The target is the bacterial sulfur carrier protein ThiS: MTTVPITLNGDPAEVDPGITLAALLERLGIEPRRVVVEHNRRVLRAGDYEGAVLDAGDEVEIVQLVGGG

The starting antibody Fv, numbered sequentially along each chain: VH: EVQLVQSGAEVKKPGASVKVSCKASGYSIKFYKMYWVRQAPGQGLEWIGEINLLLGTINFNEKFKSRATLTVDTSTSTAYLELSSLRSEDTAVYYCARSDRGGYWGQGTLVTVSS VL: DIQMTQSPSSLSASVGDRVTITCKASQNVNTWLAWFQQKPGKAPKGLIRSASTLQSGVPSRFSGSGSGTDFTLTISSLQPEDFATYYCQQYYSSPLTFGQGTKVEIK

All structures and effects on binding described here are computed predictions, judged at the interface, and none has been measured.

## Step 1: VH 54 and 100, VL 30 and 32

The substitutions are VH L54V + D100L and VL N30R + W32E. VH L54 lies against target L8 and N9, with a backbone hydrogen bond to N9, and VH D100 grazes target R27. VL W32 rests on target E31 and R34, while VL N30 is free.

Computed binding goes down, and the variant cannot be placed reliably. A glutamate near target E31 could be repelled, but any of the substitutions might be responsible.

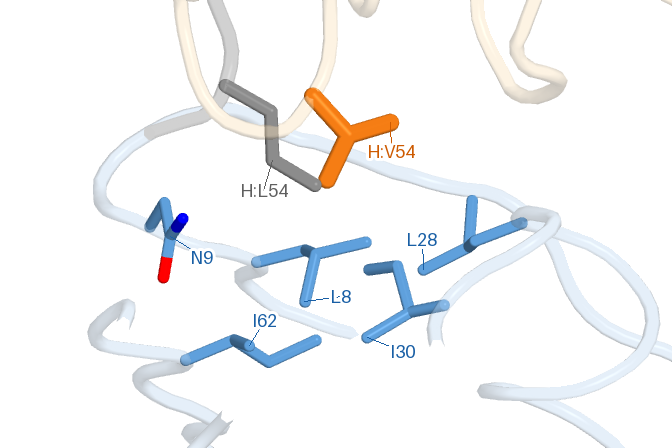
VH L54V near target L8, N9, L28, I30 and I62, with the old side chain gray, the new one orange and target residues blue. In every panel, a dashed line is a polar contact in that particular model; the text counts only contacts that most of the models share.

## Step 2: VH 101, VL 92

VH R101Y is paired with VL Y92L. The arginine only brushes target G29, and the VL tyrosine makes a backbone hydrogen bond to target R34.

The pair is predicted to bind better and becomes the incumbent. VH Y101 lies against target G29, while VL L92 trades the hydrogen bond for packing against target E31. A ring may suit the exposed backbone of a glycine, though the credit cannot be divided.

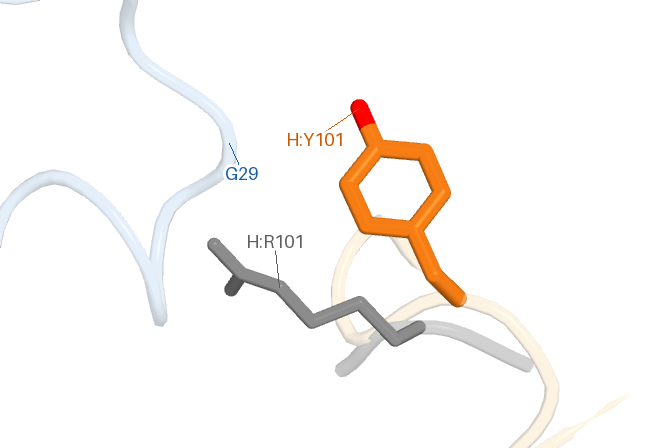
VH R101Y beside target G29, with the old binder laid onto the new pose.

## Step 3: VH 30, 57 and 101, VL 32

This step combines VH K30I + T57S + Y101I with VL W32F. In the incumbent, VH K30 forms a salt bridge with target D11, T57 skims target Q64, and Y101 covers target G29. VL W32 spans target E26, I30, E31 and P32.

Computed binding falls sharply, with no dependable pose. Losing a charge pair while shrinking two aromatic side chains plausibly removes too much.

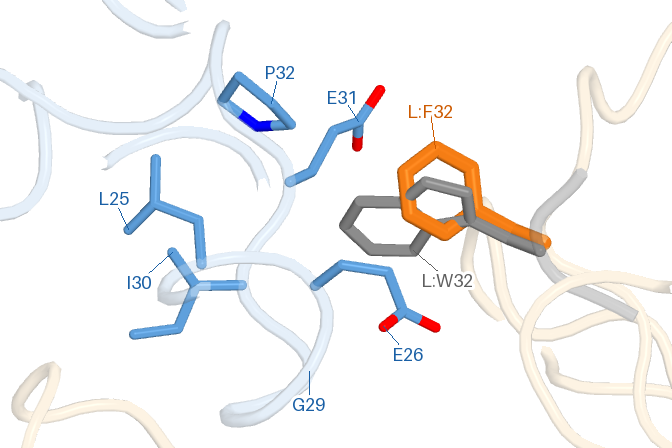
VL W32F laid onto the earlier pose, with target L25, E26 and G29 to P32.

## Step 4: VH 55 and 99

VH L55K + S99D alters a leucine nestled among target I30, V35 and I62, and a serine hydrogen-bonded to the backbone of target L28.

The result is predicted to be severely damaging, and its placement is uncertain. Either new charge could be costly: lysine would face a hydrophobic patch, and aspartate cannot donate a hydrogen bond as serine does.

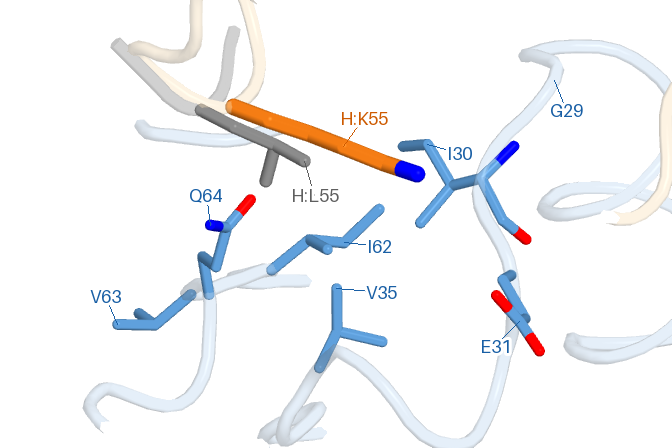
VH L55K laid onto the earlier pose, with target G29 to E31, V35 and I62 to Q64.

## Step 5: VL 91 and 94

In VL Y91N + S94Y, the original tyrosine lies against target E26 and hydrogen-bonds to it, while the serine just reaches target R34.

The pair is predicted to be tolerated, with no clear gain, so the incumbent stays. VL N91 and W32 both lose touch with target E26, and VL Y94 only grazes target R34 and G69. The contacts do not explain why this costs so little.

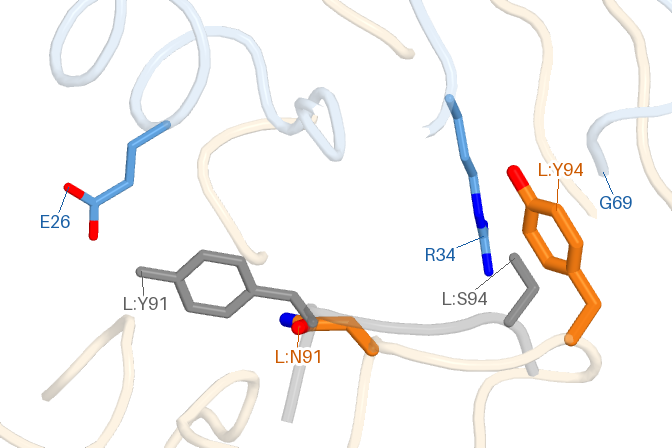
VL Y91N + S94Y with target E26, R34 and G69.

## Step 6: VH 33, 52, 57 and 99

Next comes VH K33R + N52L + T57N + S99K. K33 rests on target G29 and hydrogen-bonds to its backbone, as S99 does to that of target L28. N52 and T57 lightly touch target I30 and Q64, respectively.

This variant is predicted to bind worse and finds no convincing pose. Bulkier residues at VH 33 and 99 may crowd the target backbone.

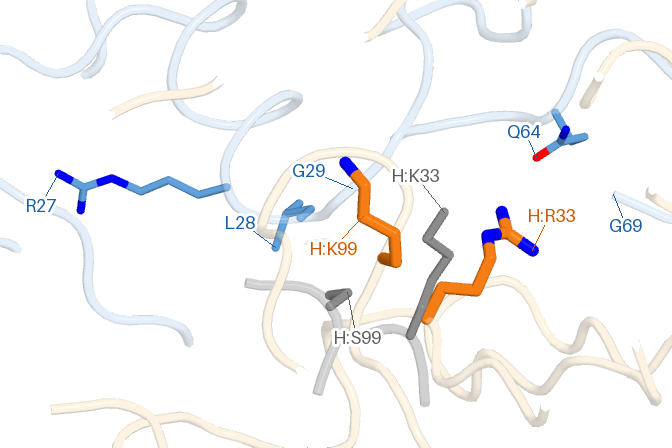
VH K33R + S99K with target R27, L28, G29, Q64 and G69.

## Step 7: VH 100

VH D100Q neutralizes an aspartate that makes only glancing contact with target R27.

Computed binding goes down. The glutamine lies against target G29 and hydrogen-bonds to its backbone, while VH S99 loses its bond to target L28. A negative charge near target R27 may be worth more than the light contact suggests.

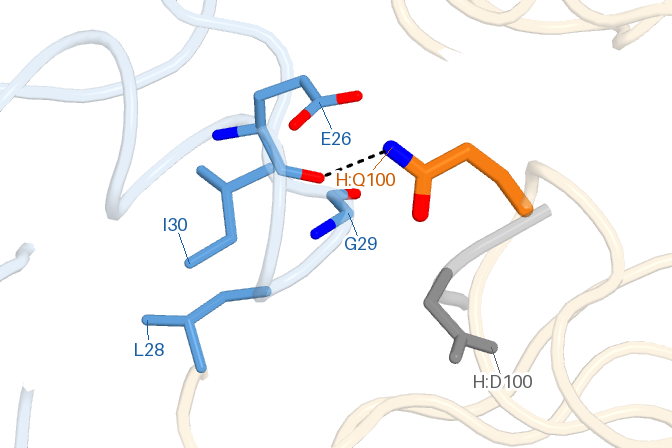
VH D100Q with target E26, L28, G29 and I30, the old binder laid onto the new pose.

## Step 8: VH 31, 57, 100 and 101

The set is VH F31N + T57Q + D100E + Y101F. F31 covers target L8, D11, P12 and A13, and Y101 meets target G29. T57 and D100 sit at the fringes of target Q64 and R27.

It is predicted to bind much worse, and no pose can be trusted. Replacing the broad ring of VH F31 with a small amide is the likeliest cause, though it is not tested alone.

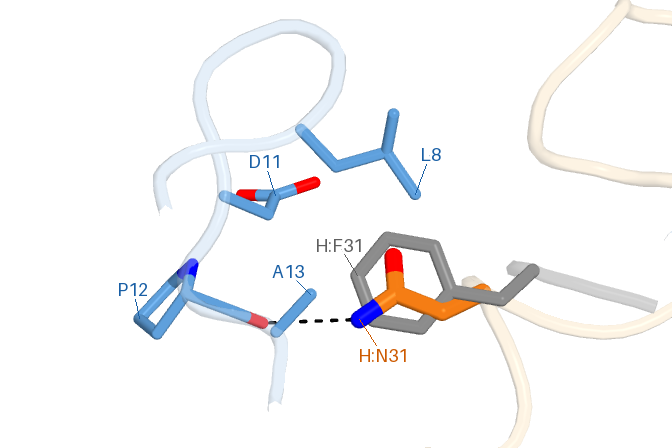
VH F31N with target L8, D11, P12 and A13.

## Step 9: VH 55, 57 and 101, VL 50

Here VH L55I + T57G + Y101L joins VL S50R. VH L55 sits among target I30, V35 and I62, with T57 just reaching target Q64 and Y101 on target G29. VL S50 hydrogen-bonds to target E26.

The combination is predicted to be damaging, leaving the pose unresolved. Arginine could complement target E26 in charge yet be too large for the serine's place, and isoleucine's branching may fit the hydrophobic patch poorly.

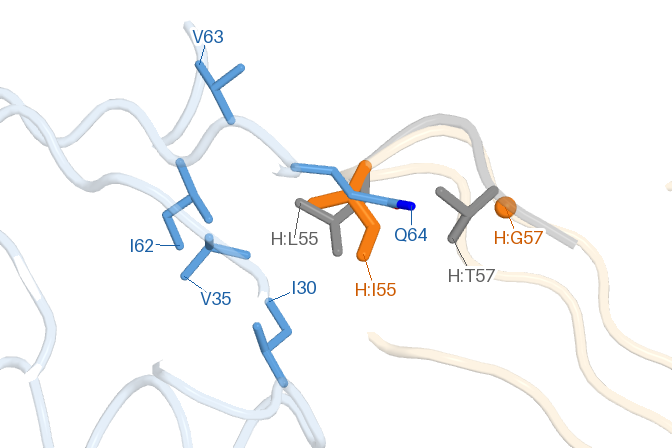
VH L55I + T57G with target I30, V35 and I62 to Q64.

## Step 10: VH 32, 57 and 99, VL 49

VH Y32F + T57E + S99G comes with VL R49K. VH Y32 leans on target L28, S99 bonds to that residue's backbone, and T57 brushes target Q64. The framework residue VL R49 forms a salt bridge with target E26 but also lies against the like-charged target R27.

Computed binding is essentially unchanged, and the incumbent is retained. The pose shifts: VH F32 contacts target R27 and L28, VH E57 hydrogen-bonds to target Q64, and VL K49 keeps only the salt bridge. VL W32 and L92 reach target R34, while VH K30, K33 and G99 lose their contacts. Gains and losses seem to cancel.

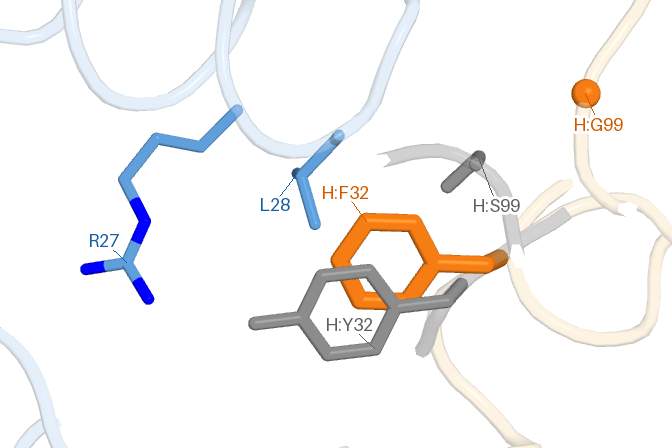
VH Y32F + S99G with target R27 and L28.

## Step 11: VH 28, 99 and 103, VL 93

This variant carries VH S28N + S99A + G103K and VL S93P. VH S99 hydrogen-bonds to the backbone of target L28, and VL S93 skims target R34. VH S28 and G103 have no lasting contact.

Computed binding goes up strongly, and all four are carried forward. The new residues touch little: VH A99 grazes target R27 to G29, and VL P93 grazes target E31.

Their neighbors change more. VH D100 gains a salt bridge with target R27, although VH R98 also nears that positive charge. VH Y101 moves from target G29 to E26, and VL W32 releases target I30 and E31. The benefit may come from reseating CDR-H3, but no single substitution can be credited.

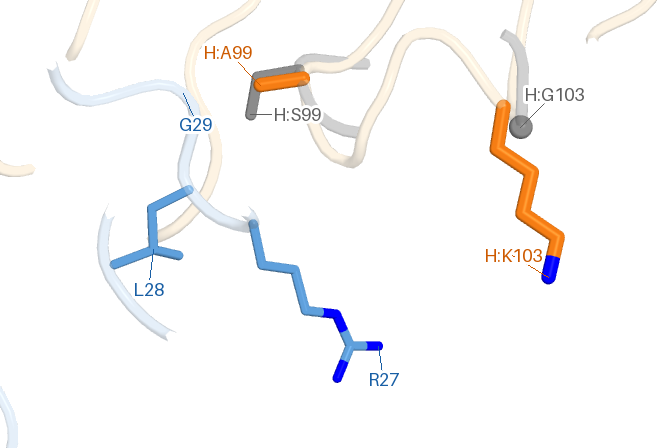
VH S99A + G103K with target R27, L28 and G29.

## Step 12: VH 34, 99 and 101, VL 93

VH M34T + A99E + Y101R is combined with VL P93S. VH M34 makes no contact, A99 lightly meets target R27 to G29, and Y101 lies on target E26 and R27. VL P93 brushes target E31.

The variant is predicted to bind worse. VH R101 keeps only target E26, VH E99 finds no partner, and VL L92 leaves target G29 and I30. The lost packing apparently outweighs a regained salt bridge between VL R49 and target E26.

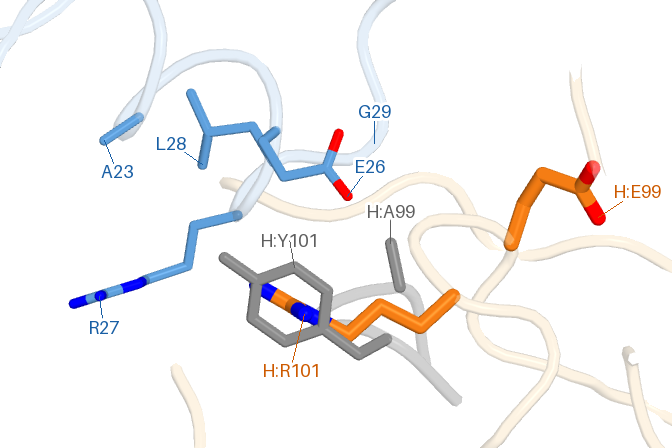
VH A99E + Y101R with target A23 and E26 to G29.

## Step 13: VH 52

VH N52I replaces an asparagine that scarcely reaches target I30.

The substitution is predicted to be advantageous and enters the incumbent. Isoleucine settles against target I30, VH L54 extends to target I62, and VH K33 gains a backbone-to-backbone hydrogen bond with target L28. A nonpolar side chain probably completes the hydrophobic cluster and steadies its neighbors.

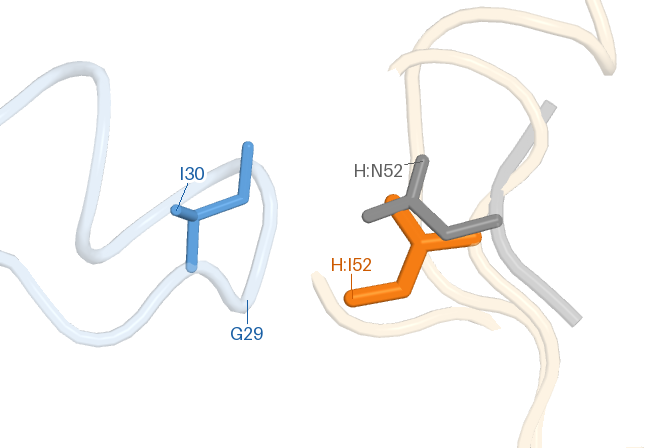
VH N52I with target G29 and I30.

## Step 14: VH 54, 55 and 57, VL 91

The substitutions are VH L54M + L55K + T57I and VL Y91H. VH L54 contacts target L8, N9 and I62; L55 contacts target I30, V35, I62 and V63; and T57 rests on target Q64. VL Y91 lies against target E26 and hydrogen-bonds to it.

Computed binding drops steeply, without a credible pose. As in step 4, lysine at VH 55 would put a charge into the hydrophobic patch, making it the main suspect.

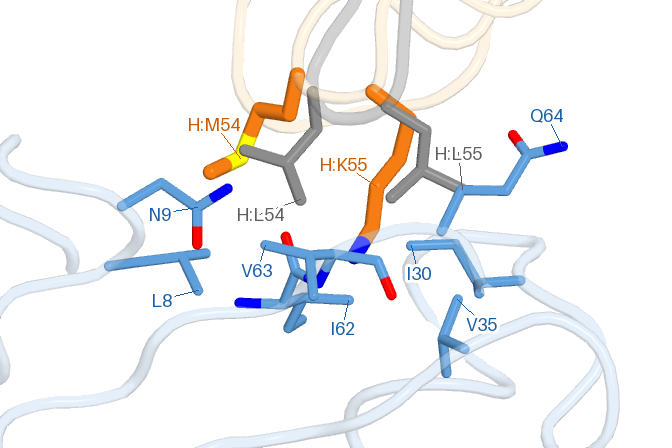
VH L54M + L55K laid onto the earlier pose, with target L8, N9, I30, V35 and I62 to Q64.

## Step 15: VH 100

VH D100S changes an aspartate that now holds target R27 through packing, a salt bridge and a backbone-to-backbone hydrogen bond.

This alone is predicted to be highly damaging. Serine bonds to the backbone of target E26 and R27, and VL R49 pairs with target E26, but VH L54, VH L55 and VL L92 each lose some packing. As with glutamine, new hydrogen bonds do not seem to replace the charge.

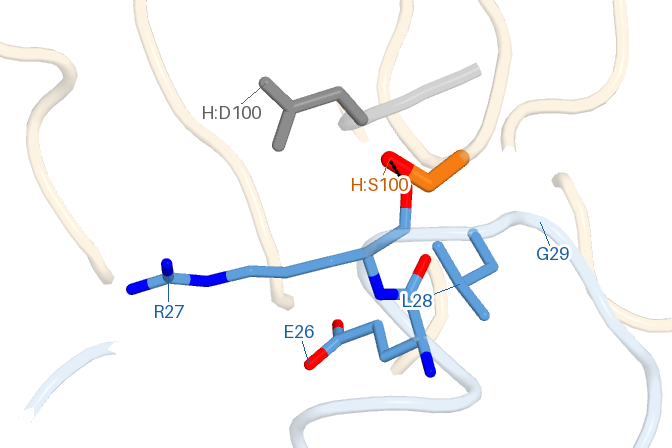
VH D100S with target E26 to G29, the old binder laid onto the new pose.

## Step 16: VH 52, VL 32

VH I52S accompanies VL W32F. The isoleucine lies against target I30, and the tryptophan against target E26 and P32.

Together they are predicted to bind far worse. VH S52 loses target I30, and VL F32 retains only target E26. The neighboring contacts gained in step 13 also vanish, which suggests a role for VH 52, although the smaller ring may contribute.

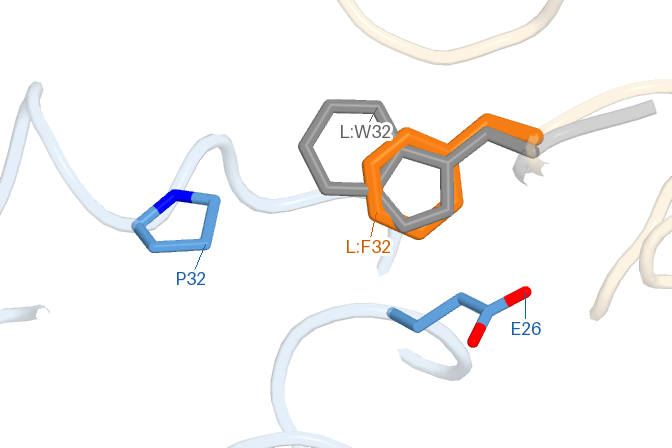
VL W32F with target E26 and P32.

## Step 17: VH 54

VH L54Y enlarges the leucine that fits against target L8, N9 and I62.

Computed binding goes down a long way. The tyrosine contacts target I30 instead of those partners, probably because the rigid ring cannot fit the leucine's space.

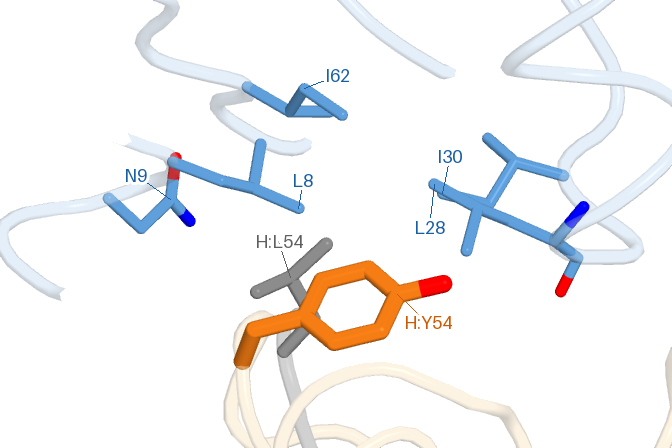
VH L54Y with target L8, N9, L28, I30 and I62.

## Step 18: VH 32, VL 93

VH Y32E is paired with VL P93F. The tyrosine covers target R27 and L28, and the proline rests on target E31.

The pair is predicted to bind much worse. VH E32 forms a salt bridge with target R27 but gives up the ring's packing, while VL F93 still meets target E31. VH K33, VH L54 and VL L92 also lose contacts. The new charge pair seems a poor exchange for covering target L28, though the bulkier VL residue may share the blame.

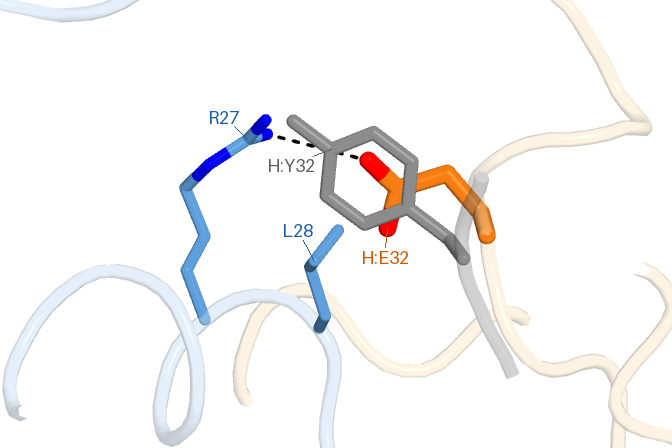
VH Y32E with target R27 and L28.

## What the predictions favor

The best design is the incumbent from step 13, carrying VH S28N + N52I + S99A + R101Y + G103K and VL Y92L + S93P. It has a confidently modelled interface and is predicted to bind far better than the start.

Its sequence: VH: EVQLVQSGAEVKKPGASVKVSCKASGYNIKFYKMYWVRQAPGQGLEWIGEIILLLGTINFNEKFKSRATLTVDTSTSTAYLELSSLRSEDTAVYYCARADYGKYWGQGTLVTVSS VL: DIQMTQSPSSLSASVGDRVTITCKASQNVNTWLAWFQQKPGKAPKGLIRSASTLQSGVPSRFSGSGSGTDFTLTISSLQPEDFATYYCQQYLPSPLTFGQGTKVEIK

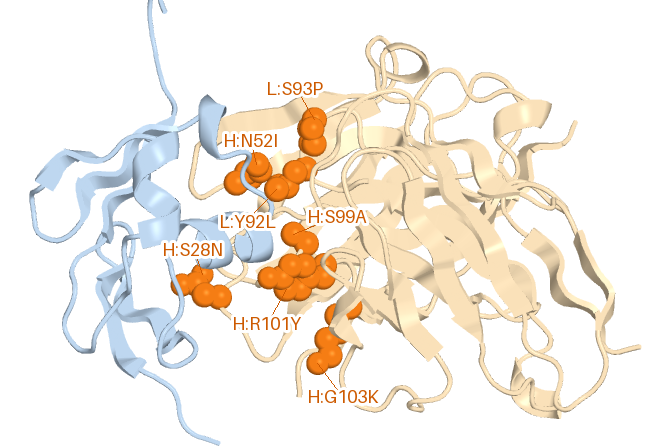
The final complex, with the target pale blue, the binder pale orange and side chains that differ from the start as orange spheres.

The predictions favor aliphatic side chains at VH 52, 54 and 55, against the hydrophobic surface of target L8, I30, V35, I62 and V63. Beside them, VH F31 covers target L8 and D11 to A13, and VH K30 pairs with target D11.

Along target E26 to P32, they favor aspartate at VH 100 for target R27, a small residue at VH 99, and aromatic rings at VH 32, VH 101 and VL 32. VH K33 binds the target backbone, VL L92 and P93 add packing, and VL S50 and Y91 hydrogen-bond to target E26, though Y91 appears replaceable.

Single substitutions give the firmest evidence, supporting isoleucine at VH 52 and warning against tyrosine at VH 54 or loss of the charge at VH 100. Combined substitutions suggest, less certainly, avoiding charges at VH 55 and 99 and keeping the aromatic contacts at full size.